A walk along one face of a DUF937 domain protein, with a small helical binder

The target is a DUF937 domain-containing protein from Methylobacterium, and the sequence shown may be just one domain of it. DUF stands for "domain of unknown function". The binder is a minibinder of 65 residues, built mostly from three helices.

Target sequence: MSLLDSLGGSLGQMALKALPGIIQQVLPGGLNALLDQLRRSGYESQVNSWLGRGPNEPITADDLQKVLDNEQVRQMAAKLGIPVDQLFPTLAKTLPEAVDHHSPDGSLQVPKA

Starting binder sequence: SARRRFLRFLDRVVRQARRERVSDDVVRMIVFGQLIEEAKRSGRPISEERARRLMRLARERLRRQ

Co-folded model of the target and the binder:
């Protein structure tokens, strides 16, 4: 069963709800700061698609690897107990939907750090 | 108790993950998210030592079944 099929179930919804807080534990400014970092790195179109209505543009594990610092990756992987080489694919699959889930009116609705 | 509630939550998530065939990575995200929410309710920051121990327990329960 693919990750996308799982996101429709109860556990998928719980994961989408959890992601902003997880990022906040390792990145000052949380998901907002991550989206700003993505914008500065050339992924503004993807970020805007996730915040807006309509289909989400994908982001790849390679794209995220280019954007995220090695220290941020190590800290997140350690806290989650996920091997580093699996973190980027997992994040790439969940991040667009998590942002969309937390931006129903076009602006991100998560606590700022 | 908060520990007993957490263990019941963990058992439910692991059981549901087998039924939905959800990856262990997603389960770990859910469990860690619950730890964050409990810290917010208590008004206390997450102890890193406690978080590591609880995440290790979650991993062991995923492996046992």
């Amino acid at each position: 069963m693919s990750l996308l099929d799982s996101l429709g179930g109860s556990l998928g919804q719980m994961a989408l709800k959890a992601l902003p807080g997880i990022i906040q534990q390792v990145l000052p400014g949380g998901l907002n700061a991550l989206l700003d970092q993505l914008r500065r790195s050339g992924y503004e179109s993807q970020v805007n698609s996730w915040l807006g209505r309509g289909p989400n543009e994908p982001i790849t594990a390679d794209d995220l690897q280019k954007v995220l610092d090695n220290e941020q990756v190590r800290q997140m992987a350690a806290k989650l107990g996920i091997p580093v080489d699996q973190l980027f694919p997992t994040l790439a699959k969940t991040l667009p939907e998590a942002v969309d889930h937390h931006s129903p009116d076009g602006s991100l609705q998560v606590p700022k750090a | 108790s908060a520990r007993r509630r957490f263990l019941r939550f963990l058992d439910r998530v692991v059981r549901q993950a087998r039924r939905e065939r959800v990856s262990d990575d997603v389960v770990r995200m859910i469990v860690f998210g619950q730890l964050i929410e409990e810290a917010k309710r208590s008004g206390r920051p997450i102890s890193e030592e406690r978080a590591r121990r609880l995440m290790r327990l979650a991993r062991e329960r995923l492996r046992r079944q």

The site is mostly helical and mostly greasy. On the target, L3, L7, L11, M14, A15, A18 and I22 supplied much of the oily surface, and L80 and I82 added more. Polar residues were mixed in: S6, S10, Q25, Q86, T90 and T94, along with a positive charge on K79. Small glycines, G9, G12, G21 and G81, left little side chain to grip. The binder met this surface mainly with its second helix, helped by the end of the first helix, the loop after it and part of the third.

No measured affinities stand behind anything said here about binding: the structures and the outcomes were both computed, and both are predictions.

In what follows, "the parent" is the best design so far, and it began as the starting design. The first mutant carried the edit E20I. In the parent, binder E20 sat on helix 1, touched target G9 and L11, and hydrogen-bonded to target S10. The edit was expected to hurt binding badly, so the parent stayed. No trustworthy placement of I20 came out of the modelling. A likely reason is that isoleucine has no polar group with which to replace the hydrogen bond to S10.

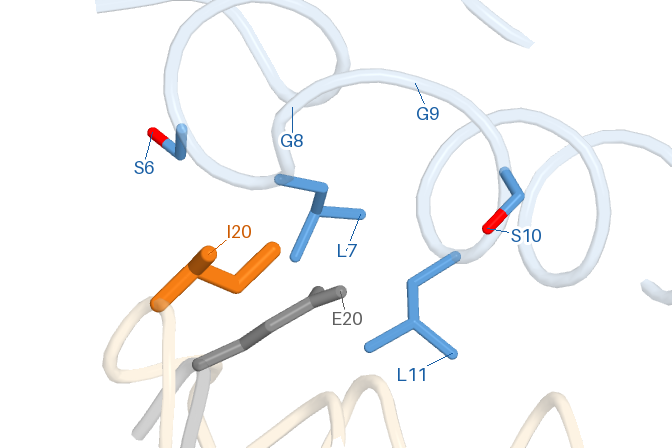
Close-up of E20I, with the old side chain in gray, the new one in orange and target residues, including S10 and L11, in blue. Only one of the repeated predictions is pictured each time, with dashes for its possible hydrogen bonds; some don't hold up in repeat predictions, and the text doesn't count them.

The next mutant carried I36R. Binder I36, on helix 2, rested against target G21, I22 and Q25. Swapping it for arginine was expected to hurt severely, and the parent was kept. Again the model gave no reliable position for the new residue. Arginine is long and charged, which probably suited the greasy contact with I22 poorly.

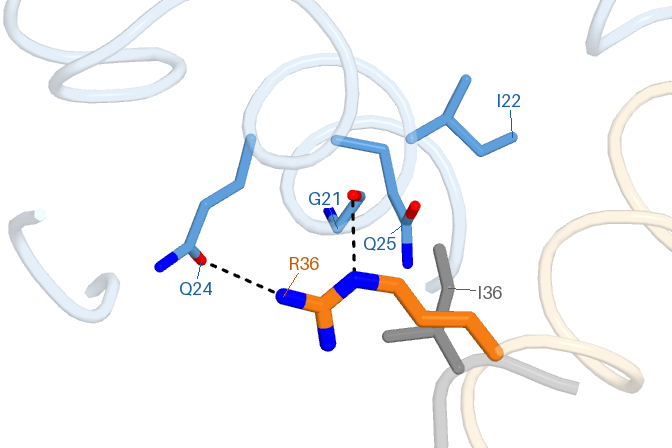
Close-up of I36R beside target G21, I22 and Q25.

Then came M29I, also on helix 2, where binder M29 touched target L19 and I22. This edit was expected to help, and it was carried forward into a new parent. I29 contacted target A15, L19, T90 and T94, and the whole pose shifted. Binder V26 now reached target S6 and L11, and D25 reached K93, while D25 lost I82 and F32 lost K79 and L80. Both side chains are greasy, so the gain may owe as much to the shifted pose as to residue 29 itself.

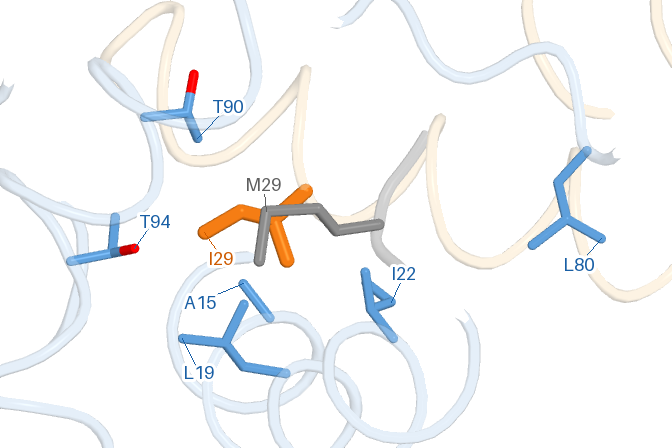
Close-up of M29I, with target A15, L19, I22, T90 and T94 among the residues drawn.

With that parent in place, the next mutant carried E20K. E20 now used its side chain to hydrogen-bond to the backbone of target S10 and L11, and it packed against both residues. Lysine there was expected to hurt badly, and the parent held. K20 only grazed target L7. The pose moved: I29 gained I22 and F32 gained L80, but R21 lost M1, and both V22 and V26 lost S6. Reversing the charge probably left the new side chain unable to do the job of the old one.

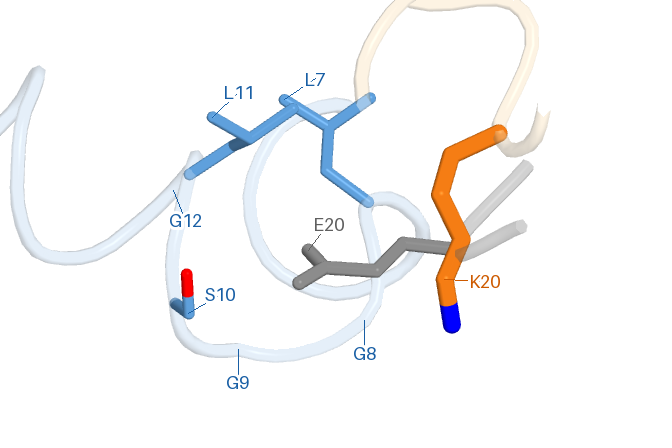
Close-up of E20K near target L7, S10 and L11.

E20D was a gentler swap at the same position, where the parent's glutamate held the backbone of S10 and L11. It was expected to hurt, though less than the lysine, and it was not carried forward. D20 made only a glancing contact with target M1. Binder F9 picked up M14, but R21 lost M1, V22 lost S6 and D25 lost K93. Aspartate keeps the negative charge on a shorter side chain, so charge alone was apparently not enough.

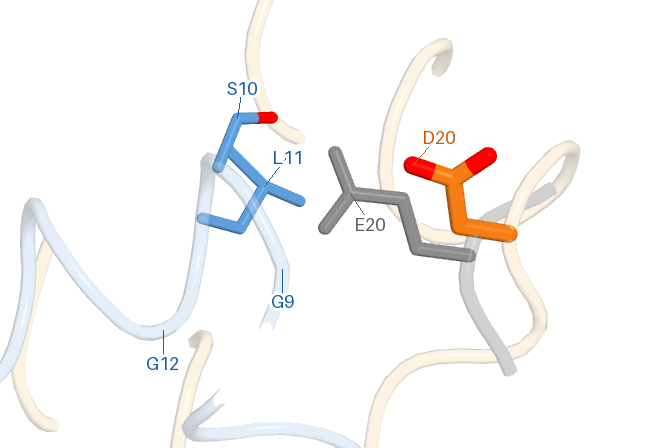
Close-up of E20D near target G9, S10, L11 and G12.

The next mutant combined two edits, Q16F and R28Q. Binder Q16, on helix 1, touched target L11, and R28, on helix 2, touched target Q86. Together the edits were expected to hurt a great deal, and the parent remained. Neither new residue could be placed with confidence, so the contacts offer no explanation. Nor can the damage be assigned to one edit or the other.

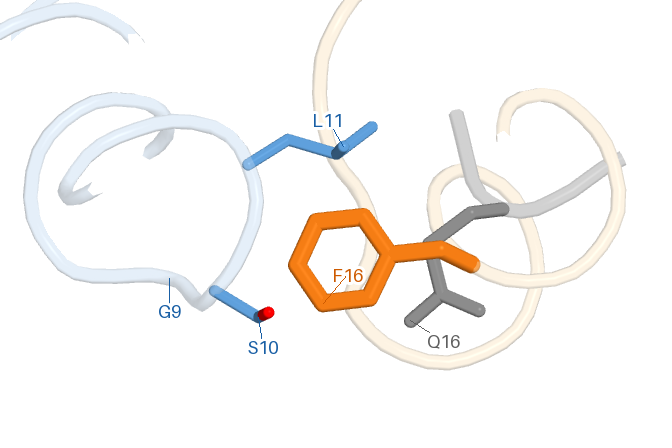
Close-up of Q16F, with the mutant laid onto the earlier design's pose, near target G9, S10 and L11.

R21K was about as conservative as an edit can be. Binder R21 lay in the loop after helix 1 and touched target M1. The edit was expected to hurt, and the parent was kept. K21 still touched M1 and still carried a positive charge, so its own contact does not explain the drop. Losses elsewhere may be part of it: R28 let go of Q86, F32 of T90 and I36 of L80.

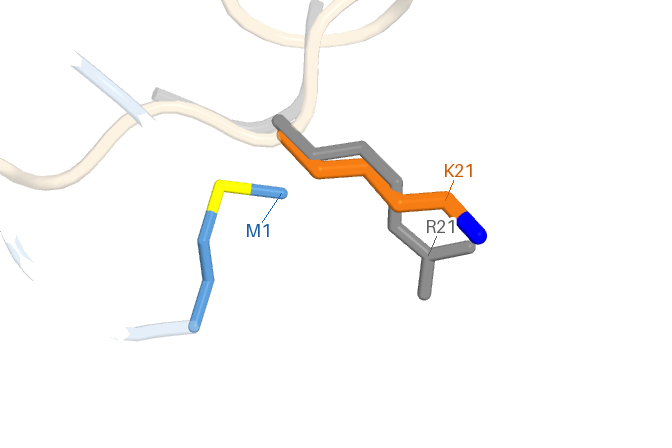
Close-up of R21K beside target M1.

Back at position 20, a mutant carried E20F, replacing the glutamate that bonded to the backbone of target S10 and L11. The edit was expected to hurt severely, so the parent stood. The model gave no dependable placement for F20. Phenylalanine is bulky and has no polar group, which probably made it a poor stand-in for glutamate here.

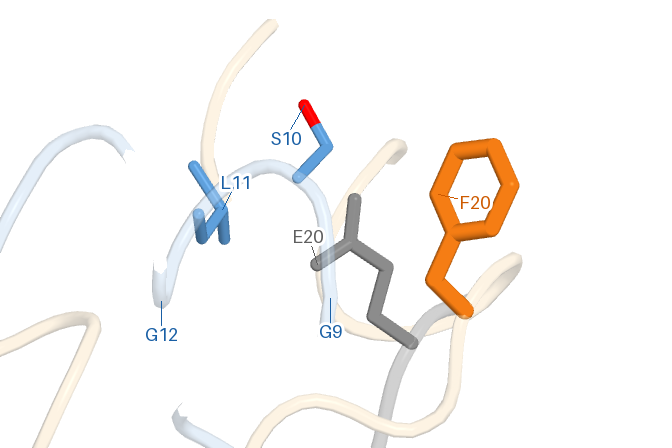
Close-up of E20F, with the mutant laid onto the earlier design's pose, near target G9, S10, L11 and G12.

R28Y changed the arginine that touched target Q86. It was expected to make no clear difference, and the parent was retained. Y28 settled on no lasting partner in the target. The pose shifted: I29 gained I22, F32 gained L80 and I36 gained G21, while E20 lost its contacts with S10 and R21 lost M1. These gains and losses may roughly have cancelled.

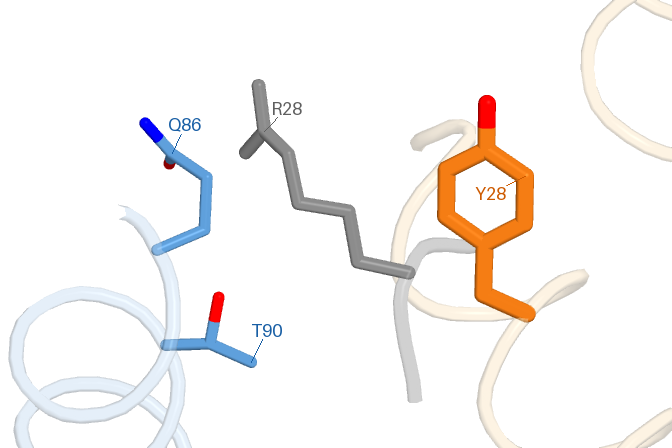
Close-up of R28Y, with target Q86 and T90 drawn.

E20I then returned, this time on the parent that carried M29I. As before, the residue replaced was the glutamate bonded to the backbone of S10 and L11. The edit was once more expected to hurt badly, and it was left behind. This time I20 could be placed, against target L7 and L11. I29 gained I22, and F32 gained K79 and L80, but R21 lost M1, V22 lost S6, and the backbone of S23 lost its hydrogen bond to S6. Greasy contact probably did not make up for the missing hydrogen bonds.

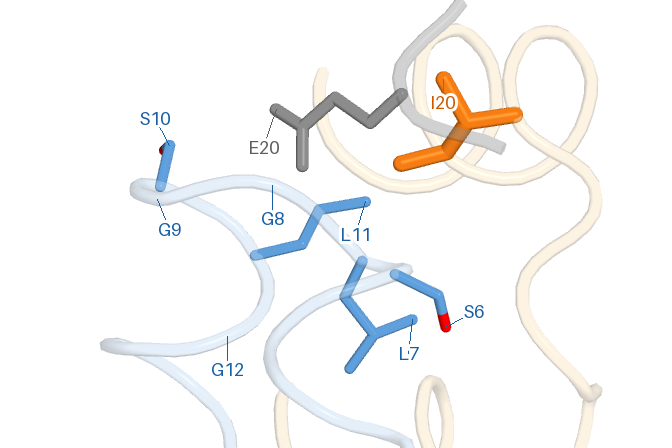
Close-up of E20I in the later parent, with target L7, S10 and L11 among the residues drawn.

The next edit was F32Y, on helix 2. Binder F32 touched target I22, I82, P83, Q86, L87 and T90. Tyrosine was expected to help, and the edit joined M29I in a new parent. Y32 contacted I22, K79 and L80 in a shifted pose. F9 gained M14, D25 gained I82, and the side chain of R28 hydrogen-bonded to the backbone of G81. In exchange, E20 and V22 lost some packing, and the S23 backbone lost its bond to S6. Tyrosine keeps the aromatic ring and adds a hydroxyl, which may suit a spot that is part greasy and part polar.

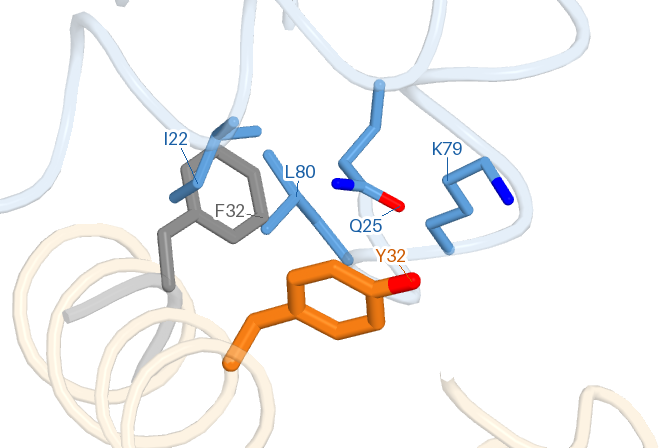
Close-up of F32Y, with the old binder laid onto the new pose, near target I22, Q25, K79 and L80.

Another mutant carried two edits, V26I and Q34E, both on helix 2. V26 only brushed target L3, L11 and A15, and Q34 had no lasting contact with the target. The pair was expected to help, and both edits were carried forward. I26 now sat firmly against L3, E34 still touched nothing steadily, and D25 gained T90. The slightly larger greasy side chain at 26 is a plausible source of the gain, but the two edits were never separated.

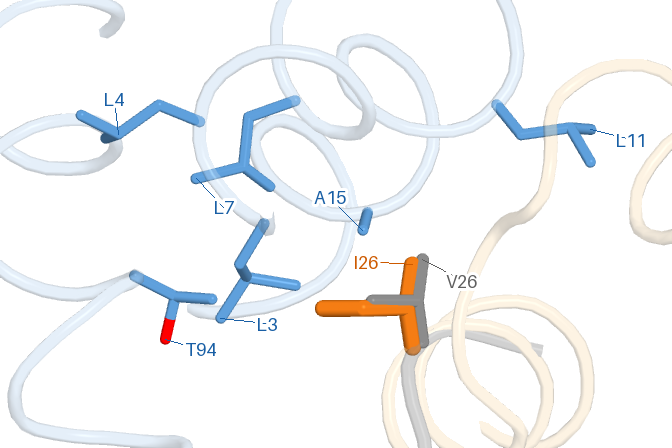
Close-up of V26I, with target L3, L7, L11 and A15 among the residues drawn.

I30E followed. Binder I30, in the middle of helix 2, lay against target L11, M14 and A15. The edit was expected to hurt severely, and the parent was unchanged. E30 still touched L11 and M14 but lost A15, and F9 lost M14. A negative charge set among greasy residues is the likely problem.

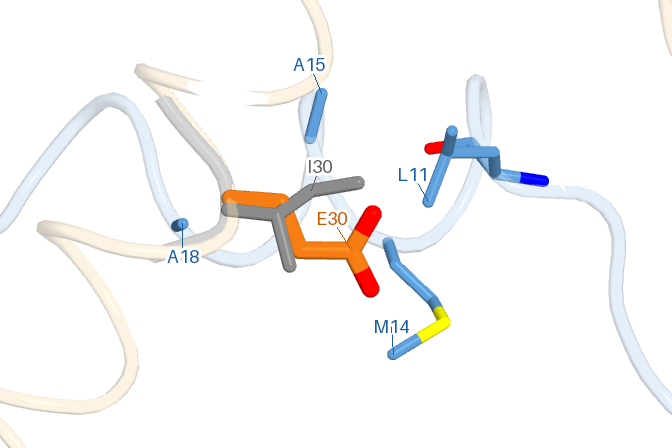
Close-up of I30E near target L11, M14, A15 and A18.

The next mutant paired Y32W with E48A. Y32 touched target I22, K79 and L80, and E48, on helix 3, formed a salt bridge with target K79. Together the edits were expected to hurt badly, and neither was kept. W32 turned to I22, I82, Q86, L87 and T90, while A48 only skimmed A78, K79 and G81. D25 formed a salt bridge with K93, and I26 gained L7 and L11, but F9 lost M14 and D25 lost I82 and T90. Losing the negative charge opposite K79 may have contributed, though tryptophan's share cannot be told apart.

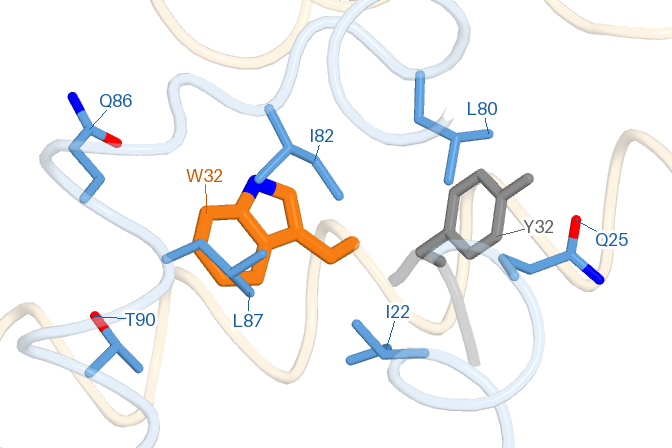
Close-up of Y32W, with target I22, L80, I82, Q86, L87 and T90 among the residues drawn.

Y32S changed position 32 alone, again starting from the tyrosine on I22, K79 and L80. It was expected to hurt a great deal, so the parent persisted. S32 kept I22 and L80, and its side chain hydrogen-bonded to the backbone of K79. I26 gained L11 and A15, but I29 lost I22, I36 lost G21 and E48 lost its salt bridge with K79. Serine is small and has no ring, so it probably covered too little of the greasy surface.

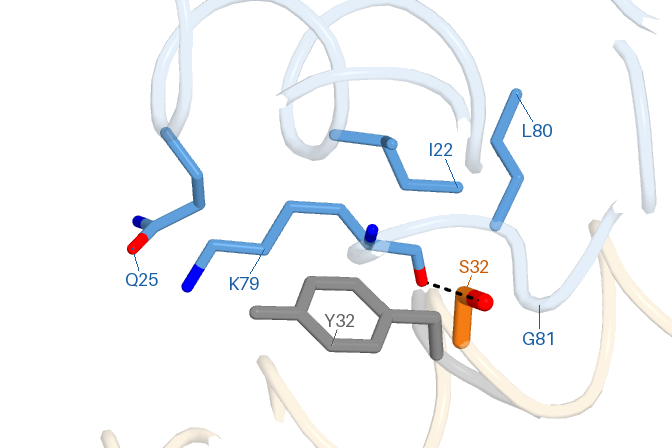
Close-up of Y32S near target I22, Q25, K79, L80 and G81.

E20T replaced a glutamate that touched target G9 and L11, hydrogen-bonded to S10 and also bonded to the backbone of L11. No clear change was expected, and the parent was retained. T20 barely reached L11, and D25 lost T90. Binder Q16, however, now hydrogen-bonded to S10. That new bond may have covered for the ones lost at position 20.

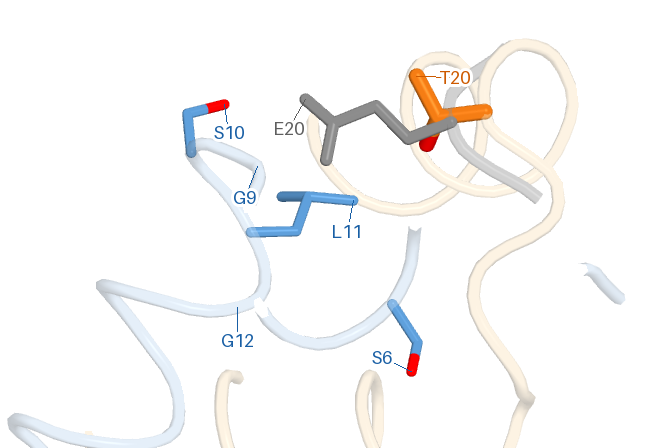
Close-up of E20T near target S6, G9, S10, L11 and G12.

D25F and R28D came together. D25 touched target I82 and T90 and hydrogen-bonded to T90. R28 touched L80, G81 and I82, and its side chain bonded to the backbone of G81. The pair was expected to hurt severely, and the parent stayed put. F25 kept only I82, and D28 scarcely met L80. I26 gained L11 and A15, and I29 gained L19. Losing the hydrogen bonds at both positions may explain the harm, but the two edits cannot be judged separately.

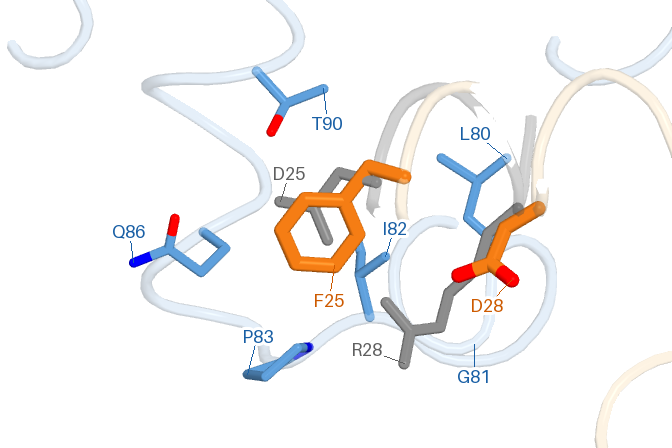
Close-up of D25F and R28D, with target L80, G81, I82, Q86 and T90 among the residues drawn.

I29M put methionine back at position 29, where I29 touched target A15 and I22. It was expected neither to help nor to hurt noticeably, and the parent kept its isoleucine. M29 touched L19 and I22. R28 lost its bond to the backbone of G81, and Y32 lost I22. Both residues are greasy and of similar size, which may be why the swap mattered so little in this parent.

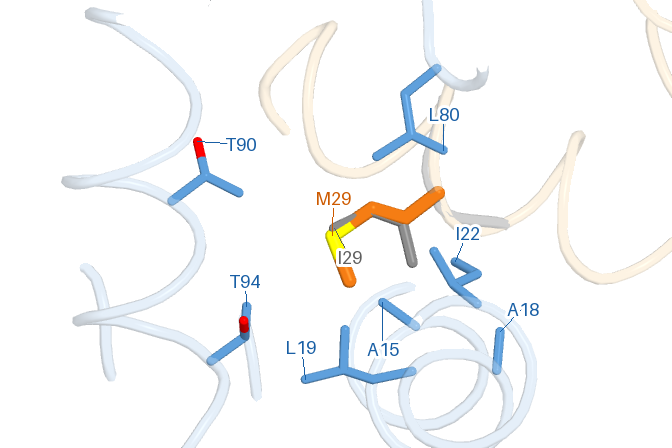
Close-up of I29M, with target A15, L19, I22, T90 and T94 among the residues drawn.

That left the parent with M29I, F32Y, V26I and Q34E as the best design overall, and it was expected to bind far better than the starting design.

Best binder sequence: SARRRFLRFLDRVVRQARRERVSDDIVRIIVYGELIEEAKRSGRPISEERARRLMRLARERLRRQ

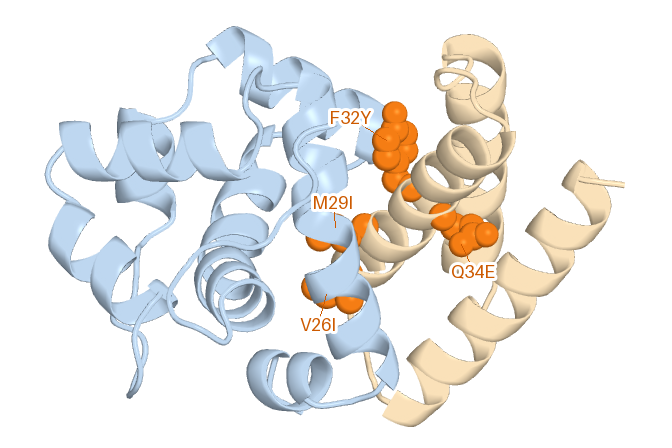
The whole final complex, with the target in pale blue, the binder in pale orange and the side chains that differ from the start as orange spheres.

So what did this target want from a binder? The predictions favored a greasy core on helix 2. Positions 30 and 36 faced target L11, M14, A15 and I22, and a charge at either one was expected to be very costly. Position 29 also wanted a greasy side chain. Isoleucine was favored over methionine in the first parent, but the two were nearly equal later. Isoleucine at 26, against L3, looked promising, though it was only seen together with Q34E.

Position 32 favored tyrosine, an aromatic with a polar end, near I22, K79 and L80. Phenylalanine was predicted to be weaker and serine much weaker. Tryptophan remains unresolved, because it came with the loss of E48.

Position 20, near S10 and L11, favored a polar side chain, but not just any. Glutamate did well, and threonine matched it in the later parent. Aspartate was expected to be worse, and lysine, isoleucine and phenylalanine much worse.

Around the edge, the predictions favored keeping D25 near T90, E48 opposite the positive K79, and Q16 near L11 and S10, though each was changed only alongside another edit. At 28, tyrosine alone made no clear difference, so arginine looked useful but not essential. At 21, arginine was favored over lysine, for reasons the contacts do not show. In short, the advice is to keep charge out of the greasy center, keep an aromatic at 32, and keep a suitable polar side chain at 20.